# Fitting a helical minibinder to Culicoides CSON001848

How do you cover a long strip of greasy side chains when lysines and glutamates are scattered all along it? That is the problem posed by this mostly helical site on the Culicoides protein CSON001848. Burying hydrocarbon is favorable, but taking water away from a charge is costly unless a partner replaces it.

Target sequence: MENNENTSSPLNTKSAVKEQLKKFYFTEKDRLDSFKHWPFDDKSPCNIAKMAEAGFFWCGNEREIDSAACFLCNKHLDGWEEEDDPWLEHSKHAPQCLFAKTGKPEGELTVEEILNIFETMLKNFVERKFTGEKMLVKKMVEQKRKELTKSMFR

Starting binder, 92 residues long: MRKEEEKEISEEEKELKEVFKEIKESYMEEAKVVYEFFQEKAVDYIKRRDGHPSDRSYKEAVERLRKSYIKLMSEARQDLKEQEIELEEEFP

Folding the sequences together gives this model.
């Protein structure tokens, strides 16, 4: 008789989701801490503090050291130049991003603005998670269909 | 169709439906955890900004996020129901 204590208990799921939420970079501090290698120093308008303030987290690597993305709209930008203004580049390239539209650091947001952001992040999570589940189910159905077809035609 | 093939198909169908049920339950639980996390963060943000926010400010923020969550979950349940129908059509 198997004791089926699976790894997907409600407590384990809660901890796993909370760890995933850290990688969403919704706080300015988390975004700041993401910048491990950035080509511009604190004299540049696009230094890491200003990048994080404007909603960007670092998503680069050794070959693409200036790749950054927005925590809310997921717009990816690279090819940064020393004089670039992160807020201007954000609003220019992602004009519909709710965070870019505020033009404000996290601490200056109104309650209305922060609620808009949280609702959007909740929506993004639900949609990404649901899309992943749909793809998984579709793959399982396709694999089963292939197996049944093989069995019937041998 | 021979009985052995019908039994094998029926058992595989049951297995697939059970996996789908587990995915659905896990999805609902994860979404709830995310919602509770953002609700907590919203309350914390209001406290830091106002210091002593009114009960009305808390209720309005909590209610707004709750309504968004309920709407999102209702839409997700409908999409999962559509997937169940597609699954049943694949294995009639």
């Amino acid at each position: 008789m198997e004791n089926n204590e699976n790894t997907s208990s409600p407590l384990n799921t809660k901890s796993a989701v909370k760890e995933q939420l850290k990688k969403f970079y919704f706080t300015e501090k988390d975004r700041l801490d993401s910048f491990k290698h950035w080509p511009f120093d604190d004299k540049s308008p696009c230094n890491i503090a200003k990048m994080a303030e404007a909603g960007f987290f670092w998503c680069g690597n050794e070959r693409e050291i200036d790749s950054a993305a927005c925590f809310l709209c997921n717009k990816h930008l690279d090819g940064w130049e020393e004089e670039d203004d992160p807020w201007l580049e954000h609003s220019k390239h992602a004009p519909q991003c709710l965070f870019a539209k505020t033009g404000k650091p996290e601490g200056e947001l109104t309650v209305e603005e922060i609620l808009n952001i949280f609702e959007t992040m909740l929506k993004n999570f639900v949609e990404r998670k649901f899309t992943g589940e749909k793809m998984l189910v579709k793959k399982m159905v396709e694999q089963k269909r292939k197996e049944l077809t093989k069995s019937m035609f041998r | 169709m021979r009985k052995e093939e019908e039994k094998e198909i029926s058992e595989e169908e049951k297995e697939l439906k059970e996996v789908f049920k587990e995915i659905k339950e896990s999805y609902m639980e994860e979404a709830k955890v995310v919602y509770e996390f953002f609700q907590e963060k919203a309350v914390d943000y209001i406290k830091r900004r106002d210091g002593h926010p009114s009960d009305r400010s808390y209720k309005e923020a909590v209610e707004r996020l709750r309504k968004s969550y309920i709407k999102l979950m209702s839409e997700a349940r409908q999409d999962l129901k559509e997937q169940e129908i597609e699954l049943e059509e694949e294995f009639p």

Every structure and outcome here is computed, and none is measured. Each variant is built on the best design so far, the incumbent, and changes are always in the binder.

## F38->L

F38, in the binder's first helix, rests against target F118, M121 and L122. Is there any binding benefit from F38->L?

Prediction: No benefit, no harm. Leucine reaches the same three residues, suggesting that an aromatic ring is optional here. The starting design remains the incumbent.

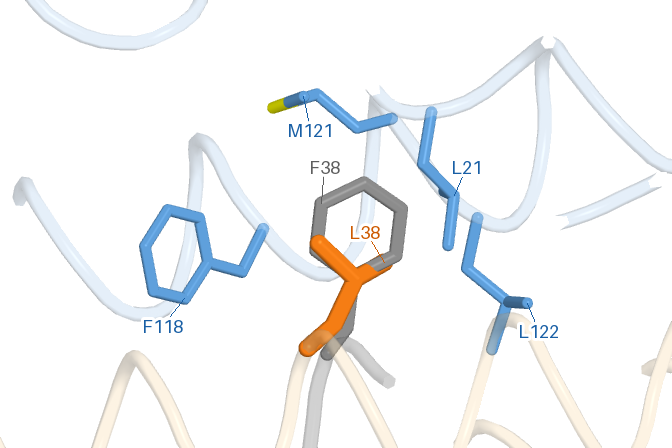
F38->L beside target L21, F118, M121 and L122, with the old side chain gray, the new one orange and target residues blue. Each close-up shows one of several predicted models, with close polar atoms joined by dashes; some don't hold up in repeat predictions, and the text doesn't count them.

## E12->H and E30->K

In the first helix, E12 touches target K144 near the like charge of E147, while E30 touches target V17 and forms a salt bridge with K129. True or false: with these changes, the binder no longer binds as well as the incumbent.

Prediction: True, it binds less well. H12 meets target L148, and K30 puts a positive charge beside target K129. Turning attraction into repulsion is a plausible cause, though the changes are not separated. We keep neither.

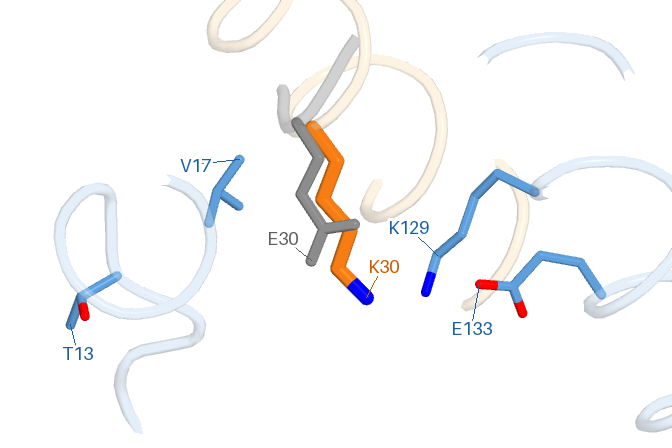
E30->K with target T13, V17, K129 and E133.

## I23->R, A42->M and A76->Q

On the first helix, I23 lies against target E133 and L136, and A42 against target F118. On the second, A76 only grazes target F130. Is this variant an improvement?

Prediction: Yes, an improvement in binding. R23 pairs with the charge of target E133 and retains L136, M42 spans target L115 and F118, and Q76 reaches target V126 and F130. Charge pairing and fuller packing may both contribute. All three changes enter the incumbent.

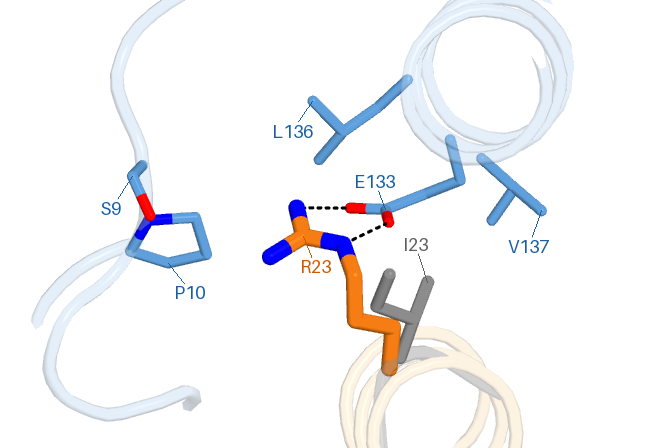
I23->R with target S9, P10, E133, L136 and V137.

## L72->V and L80->K

In the second helix, L72 contacts target L122 and K123, and L80 contacts target F130. Suppose we introduce valine and lysine, respectively. What happens to binding?

Prediction: It probably weakens. V72 touches target K123 and V126 but not L122, while K80 stays on target F130. Shorter reach, or a charge beside that ring, could be responsible. The incumbent stands.

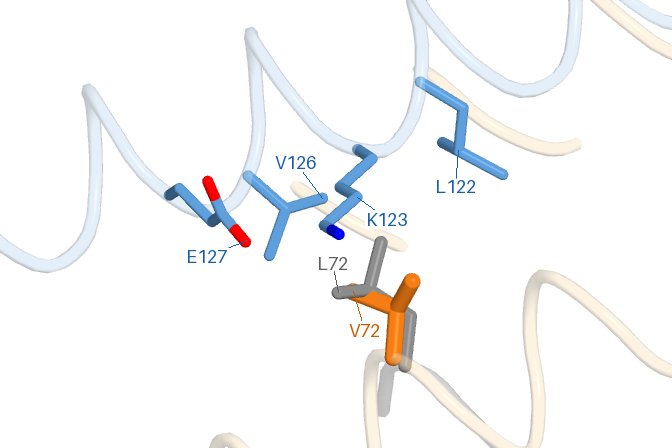
L72->V with target L122, K123, V126 and E127.

## K41->M, Y45->R and R49->N

Late in the first helix, K41 touches target F118. Y45 sits among target F26, I114 and F118 and hydrogen-bonds to E106. R49 touches target L109 and I114, bonding to the L109 backbone. If we change all three, do we lose affinity?

Prediction: Yes, affinity falls. M41 adds target F26, but R45 and N49 hardly reach the target. Losing their packing and hydrogen bonds probably outweighs that addition, and we discard the variant.

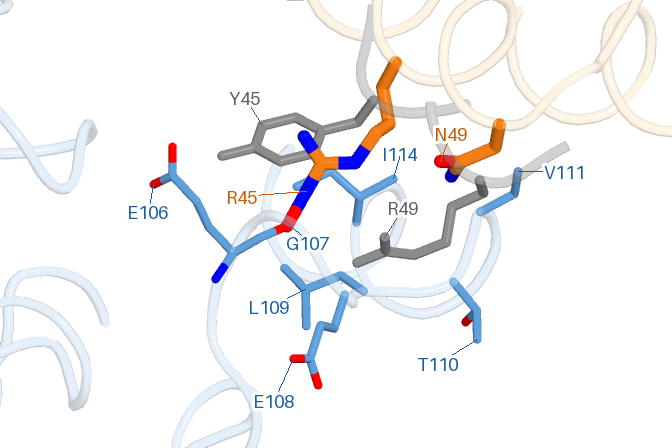
Y45->R and R49->N with target E106 through V111 and I114.

## Y27->F, Y35->F and K41->L

Along the first helix, Y27 meets target K129, F130 and E133, Y35 meets target L122, and K41 meets target F118. Is binding diminished in this variant?

Prediction: No, it is undiminished. F27 keeps target K129 and F130, F35 keeps target L122, and L41 covers target F26 and F118. The two hydroxyls and the lysine charge seem dispensable, but the incumbent stays.

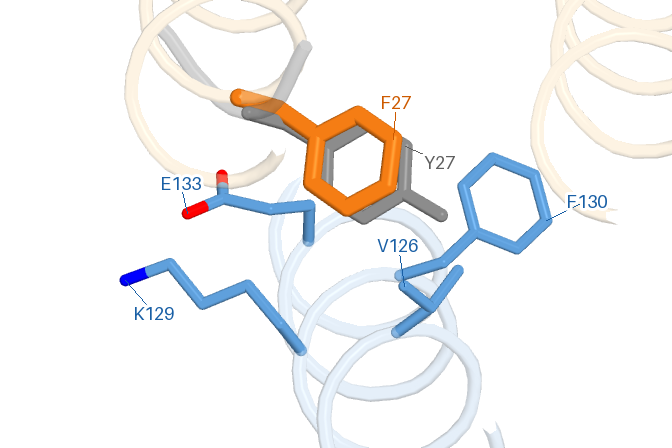
Y27->F with target V126, K129, F130 and E133.

## M42->Y, A61->V and D79->E

M42 nestles against target L115 and F118. On the second helix, A61 brushes target L115 and D79 touches target F130. Do these changes bring any binding benefit?

Prediction: None. Together they are a large liability. V61 contacts target L115 and E79 retains target F130, but Y42 loses target L115. Nearby, binder Y45 leaves target F26, and its hydrogen bond shifts to the E106 backbone. A bulky, rigid ring at position 42 may disturb its neighbor. Nothing is carried forward.

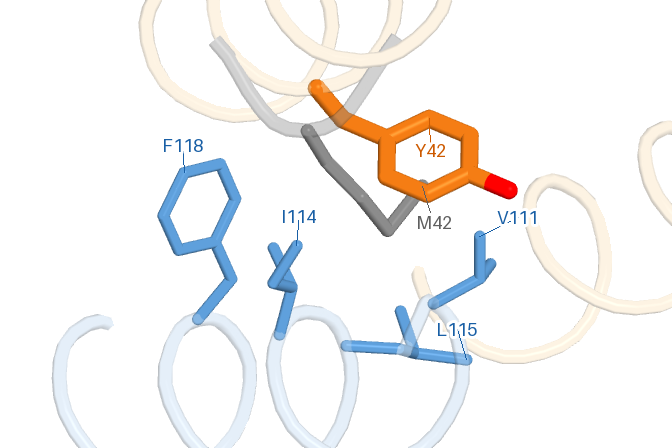
M42->Y with target V111, I114, L115 and F118.

## L65->F and Q83->H

In the second helix, L65 touches target F118 and E119. Q83 touches target K134 and V137 and hydrogen-bonds to the K134 backbone. True or false: this variant no longer binds as well as the incumbent.

Prediction: False; it binds better now. F65 spreads across target L115, F118, E119 and L122, while H83 preserves the backbone bond. The broader ring at 65 plausibly fills the hydrophobic patch better, although histidine may share the credit. Both changes join the incumbent.

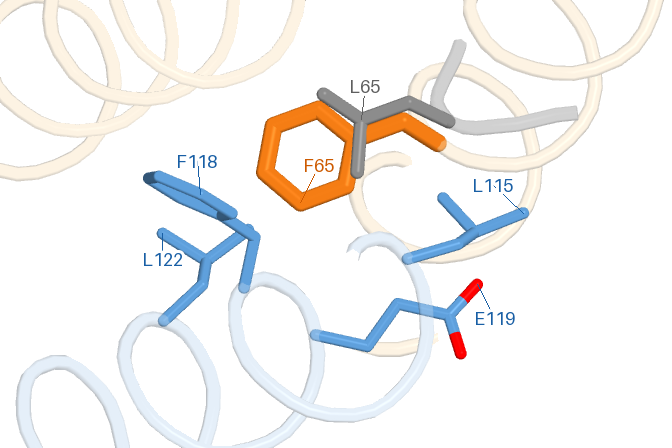
L65->F with target L115, F118, E119 and L122.

## E8->R, R64->K and R77->I

E8, early in the first helix, skims target S151, and R77, in the second, skims target F130. R64 forms salt bridges with target E112 and E119, hydrogen-bonds to N116 and touches L115. Is this variant an improvement?

Prediction: No, binding is on par. R8 bonds to target S151, K64 retains only target L115, and I77 finds no lasting contact. Either the polar network at 64 matters less than it appears to, or the other changes offset its loss. We keep the incumbent.

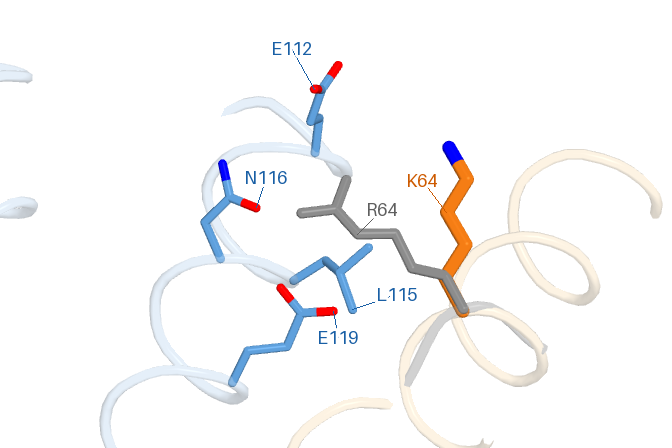
R64->K with target E112, L115, N116 and E119.

## L16->Y, S68->R and L72->K

L16, in the first helix, touches target V141. In the second, S68 hydrogen-bonds to target E119, and L72 lies on target L122, K123 and V126. Suppose we make all three changes. What happens to binding?

Prediction: It probably weakens. Y16 bonds to the target backbone at M140 and K144, while R68 and K72 form salt bridges with target E119 and E127, respectively. These polar gains may not repay the cost of shedding water and of position 72 leaving target L122. The incumbent holds.

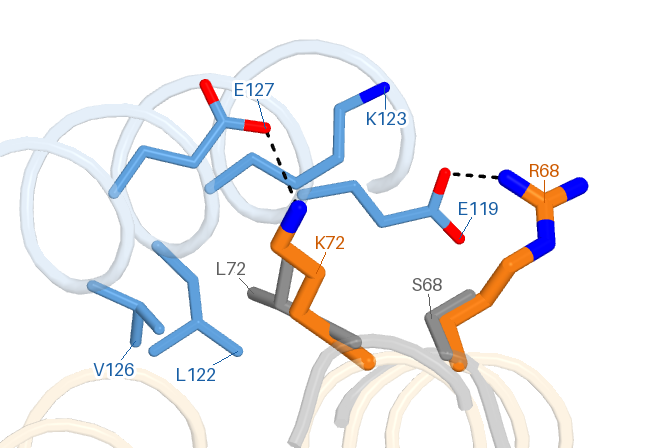
L72->K and S68->R with target E119, L122, K123, V126 and E127.

## S68->F

Consider S68 alone, with its hydrogen bond to target E119. If we make S68->F, do we lose affinity?

Prediction: No, affinity is kept. The ring lies along target E119, L122 and K123, perhaps making up in packing for the missing bond. Serine stays in the incumbent.

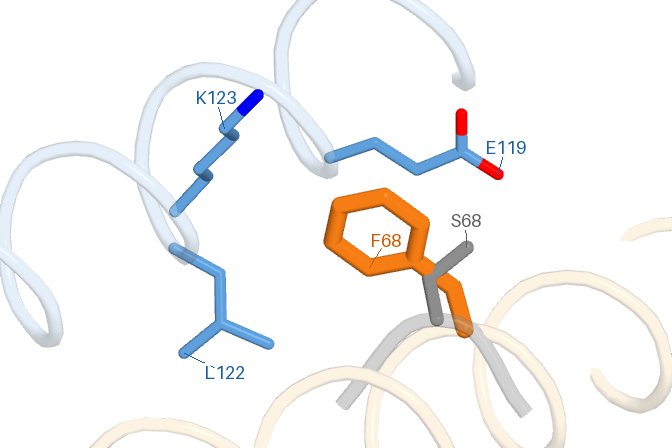
S68->F with target E119, L122 and K123.

## R23->M and L72->Q

R23 holds a salt bridge to target E133, and L72 covers target L122, K123 and V126. Is binding diminished in this variant?

Prediction: Yes, diminished. M23 touches target E133, L136 and V137 without pairing charges, and Q72 keeps only target K123. Binder S68 and H83 also lose their hydrogen bonds. Three weaker variants now share the removal of L72, which suggests that leucine matters, although none isolates it. Both changes are dropped.

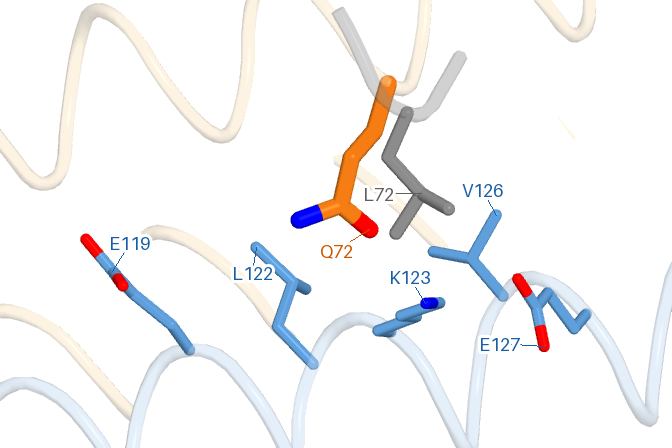
L72->Q with target E119, L122, K123, V126 and E127.

## F38->I and F65->H

Both phenylalanines touch target F118 and L122. F38 also reaches target F24 and M121, and F65 reaches target L115 and E119. Is there any binding benefit from replacing them this way?

Prediction: None. The pair is a liability. I38 loses only target F24, whereas H65 is left with a glancing contact to target L122. Since position 38 tolerates leucine in the starting design, the smaller, more polar ring at 65 is the likelier cause. The incumbent remains.

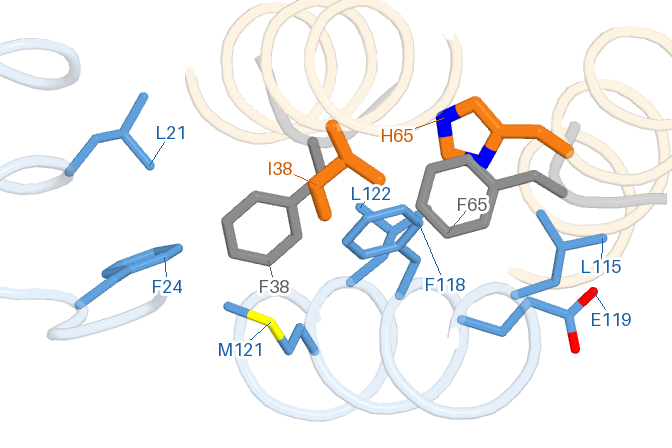
F38->I and F65->H with target L21, F24, L115, F118, E119, M121 and L122.

## F37->L and M42->V

In the first helix, F37 leans on target L21 and F26, and M42 on target L115 and F118. True or false: with these smaller side chains, the binder no longer binds as well.

Prediction: False; it binds just as well. L37 settles against target K14, V17 and L21, and V42 retains target F118. Binder A61 now contacts target L115, so repacking may compensate. The incumbent is unchanged.

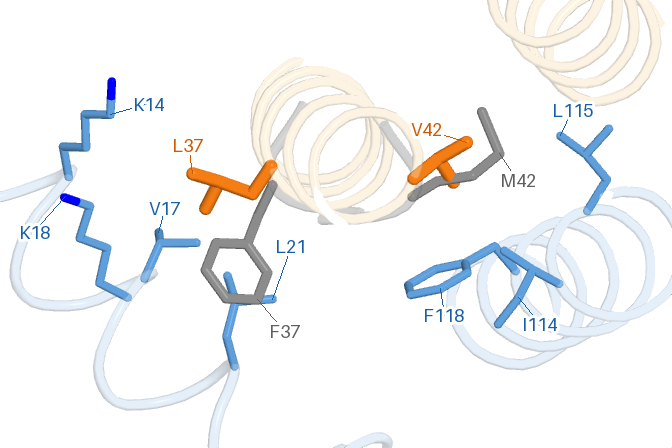
F37->L and M42->V with target K14, V17, K18, L21, I114, L115 and F118.

## Y27->V

In the incumbent, Y27 rests against target F130 and E133. Is the Y27->V variant an improvement?

Prediction: Yes, binding improves. V27 touches target K129 and F130, and binder Q76 gains target E127, although binder E90 loses its salt bridge to target R145. Because the variant containing F27 is neutral, a compact side chain may fit better than a ring, but the contacts do not settle the reason. We adopt valine.

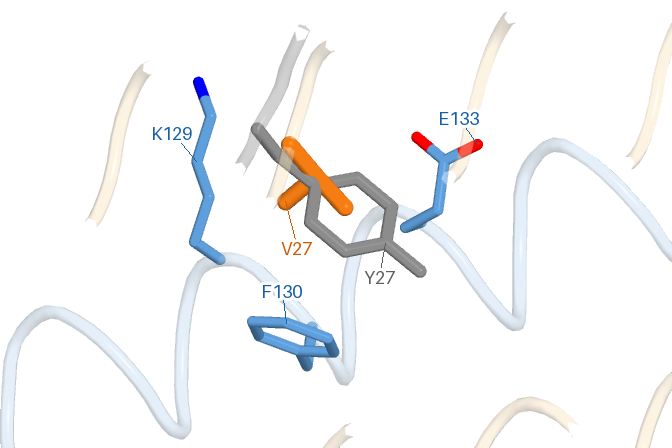
Y27->V with target K129, F130 and E133.

## What does this target want?

The best design carries I23->R, Y27->V, A42->M, L65->F, A76->Q and Q83->H, and is predicted to bind far better than the start.

Final sequence: MRKEEEKEISEEEKELKEVFKERKESVMEEAKVVYEFFQEKMVDYIKRRDGHPSDRSYKEAVERFRKSYIKLMSEQRQDLKEHEIELEEEFP

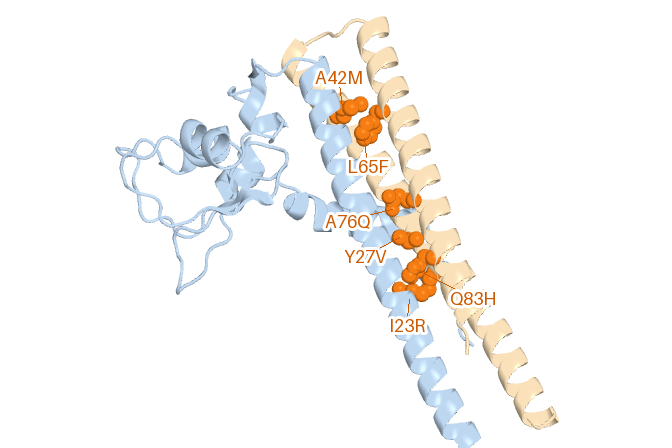
The final complex, with the target pale blue, the binder pale orange and side chains that differ from the start as orange spheres.

The predictions favor a hydrophobic center over target L115, F118, L122 and V126. On the binder, that means phenylalanine at 65, leucine at 72, phenylalanine or leucine at 38, and methionine or valine at 42. Beside target K129 and F130, they favor valine at 27, the only gain traced to a single change.

Around this center, they favor well-placed polar partners: binder R23 for target E133, E30 for target K129, Y45 for target E106, and R49 for the target L109 backbone. Binder positions 41, 64 and 68 appear more forgiving.

The warnings come from combined changes and so remain inferences. The predictions disfavor a positive charge at 30, a bulky ring at 42, histidine at 65, and shorter or polar side chains at 72. They also caution against giving up central hydrophobic packing for extra salt bridges.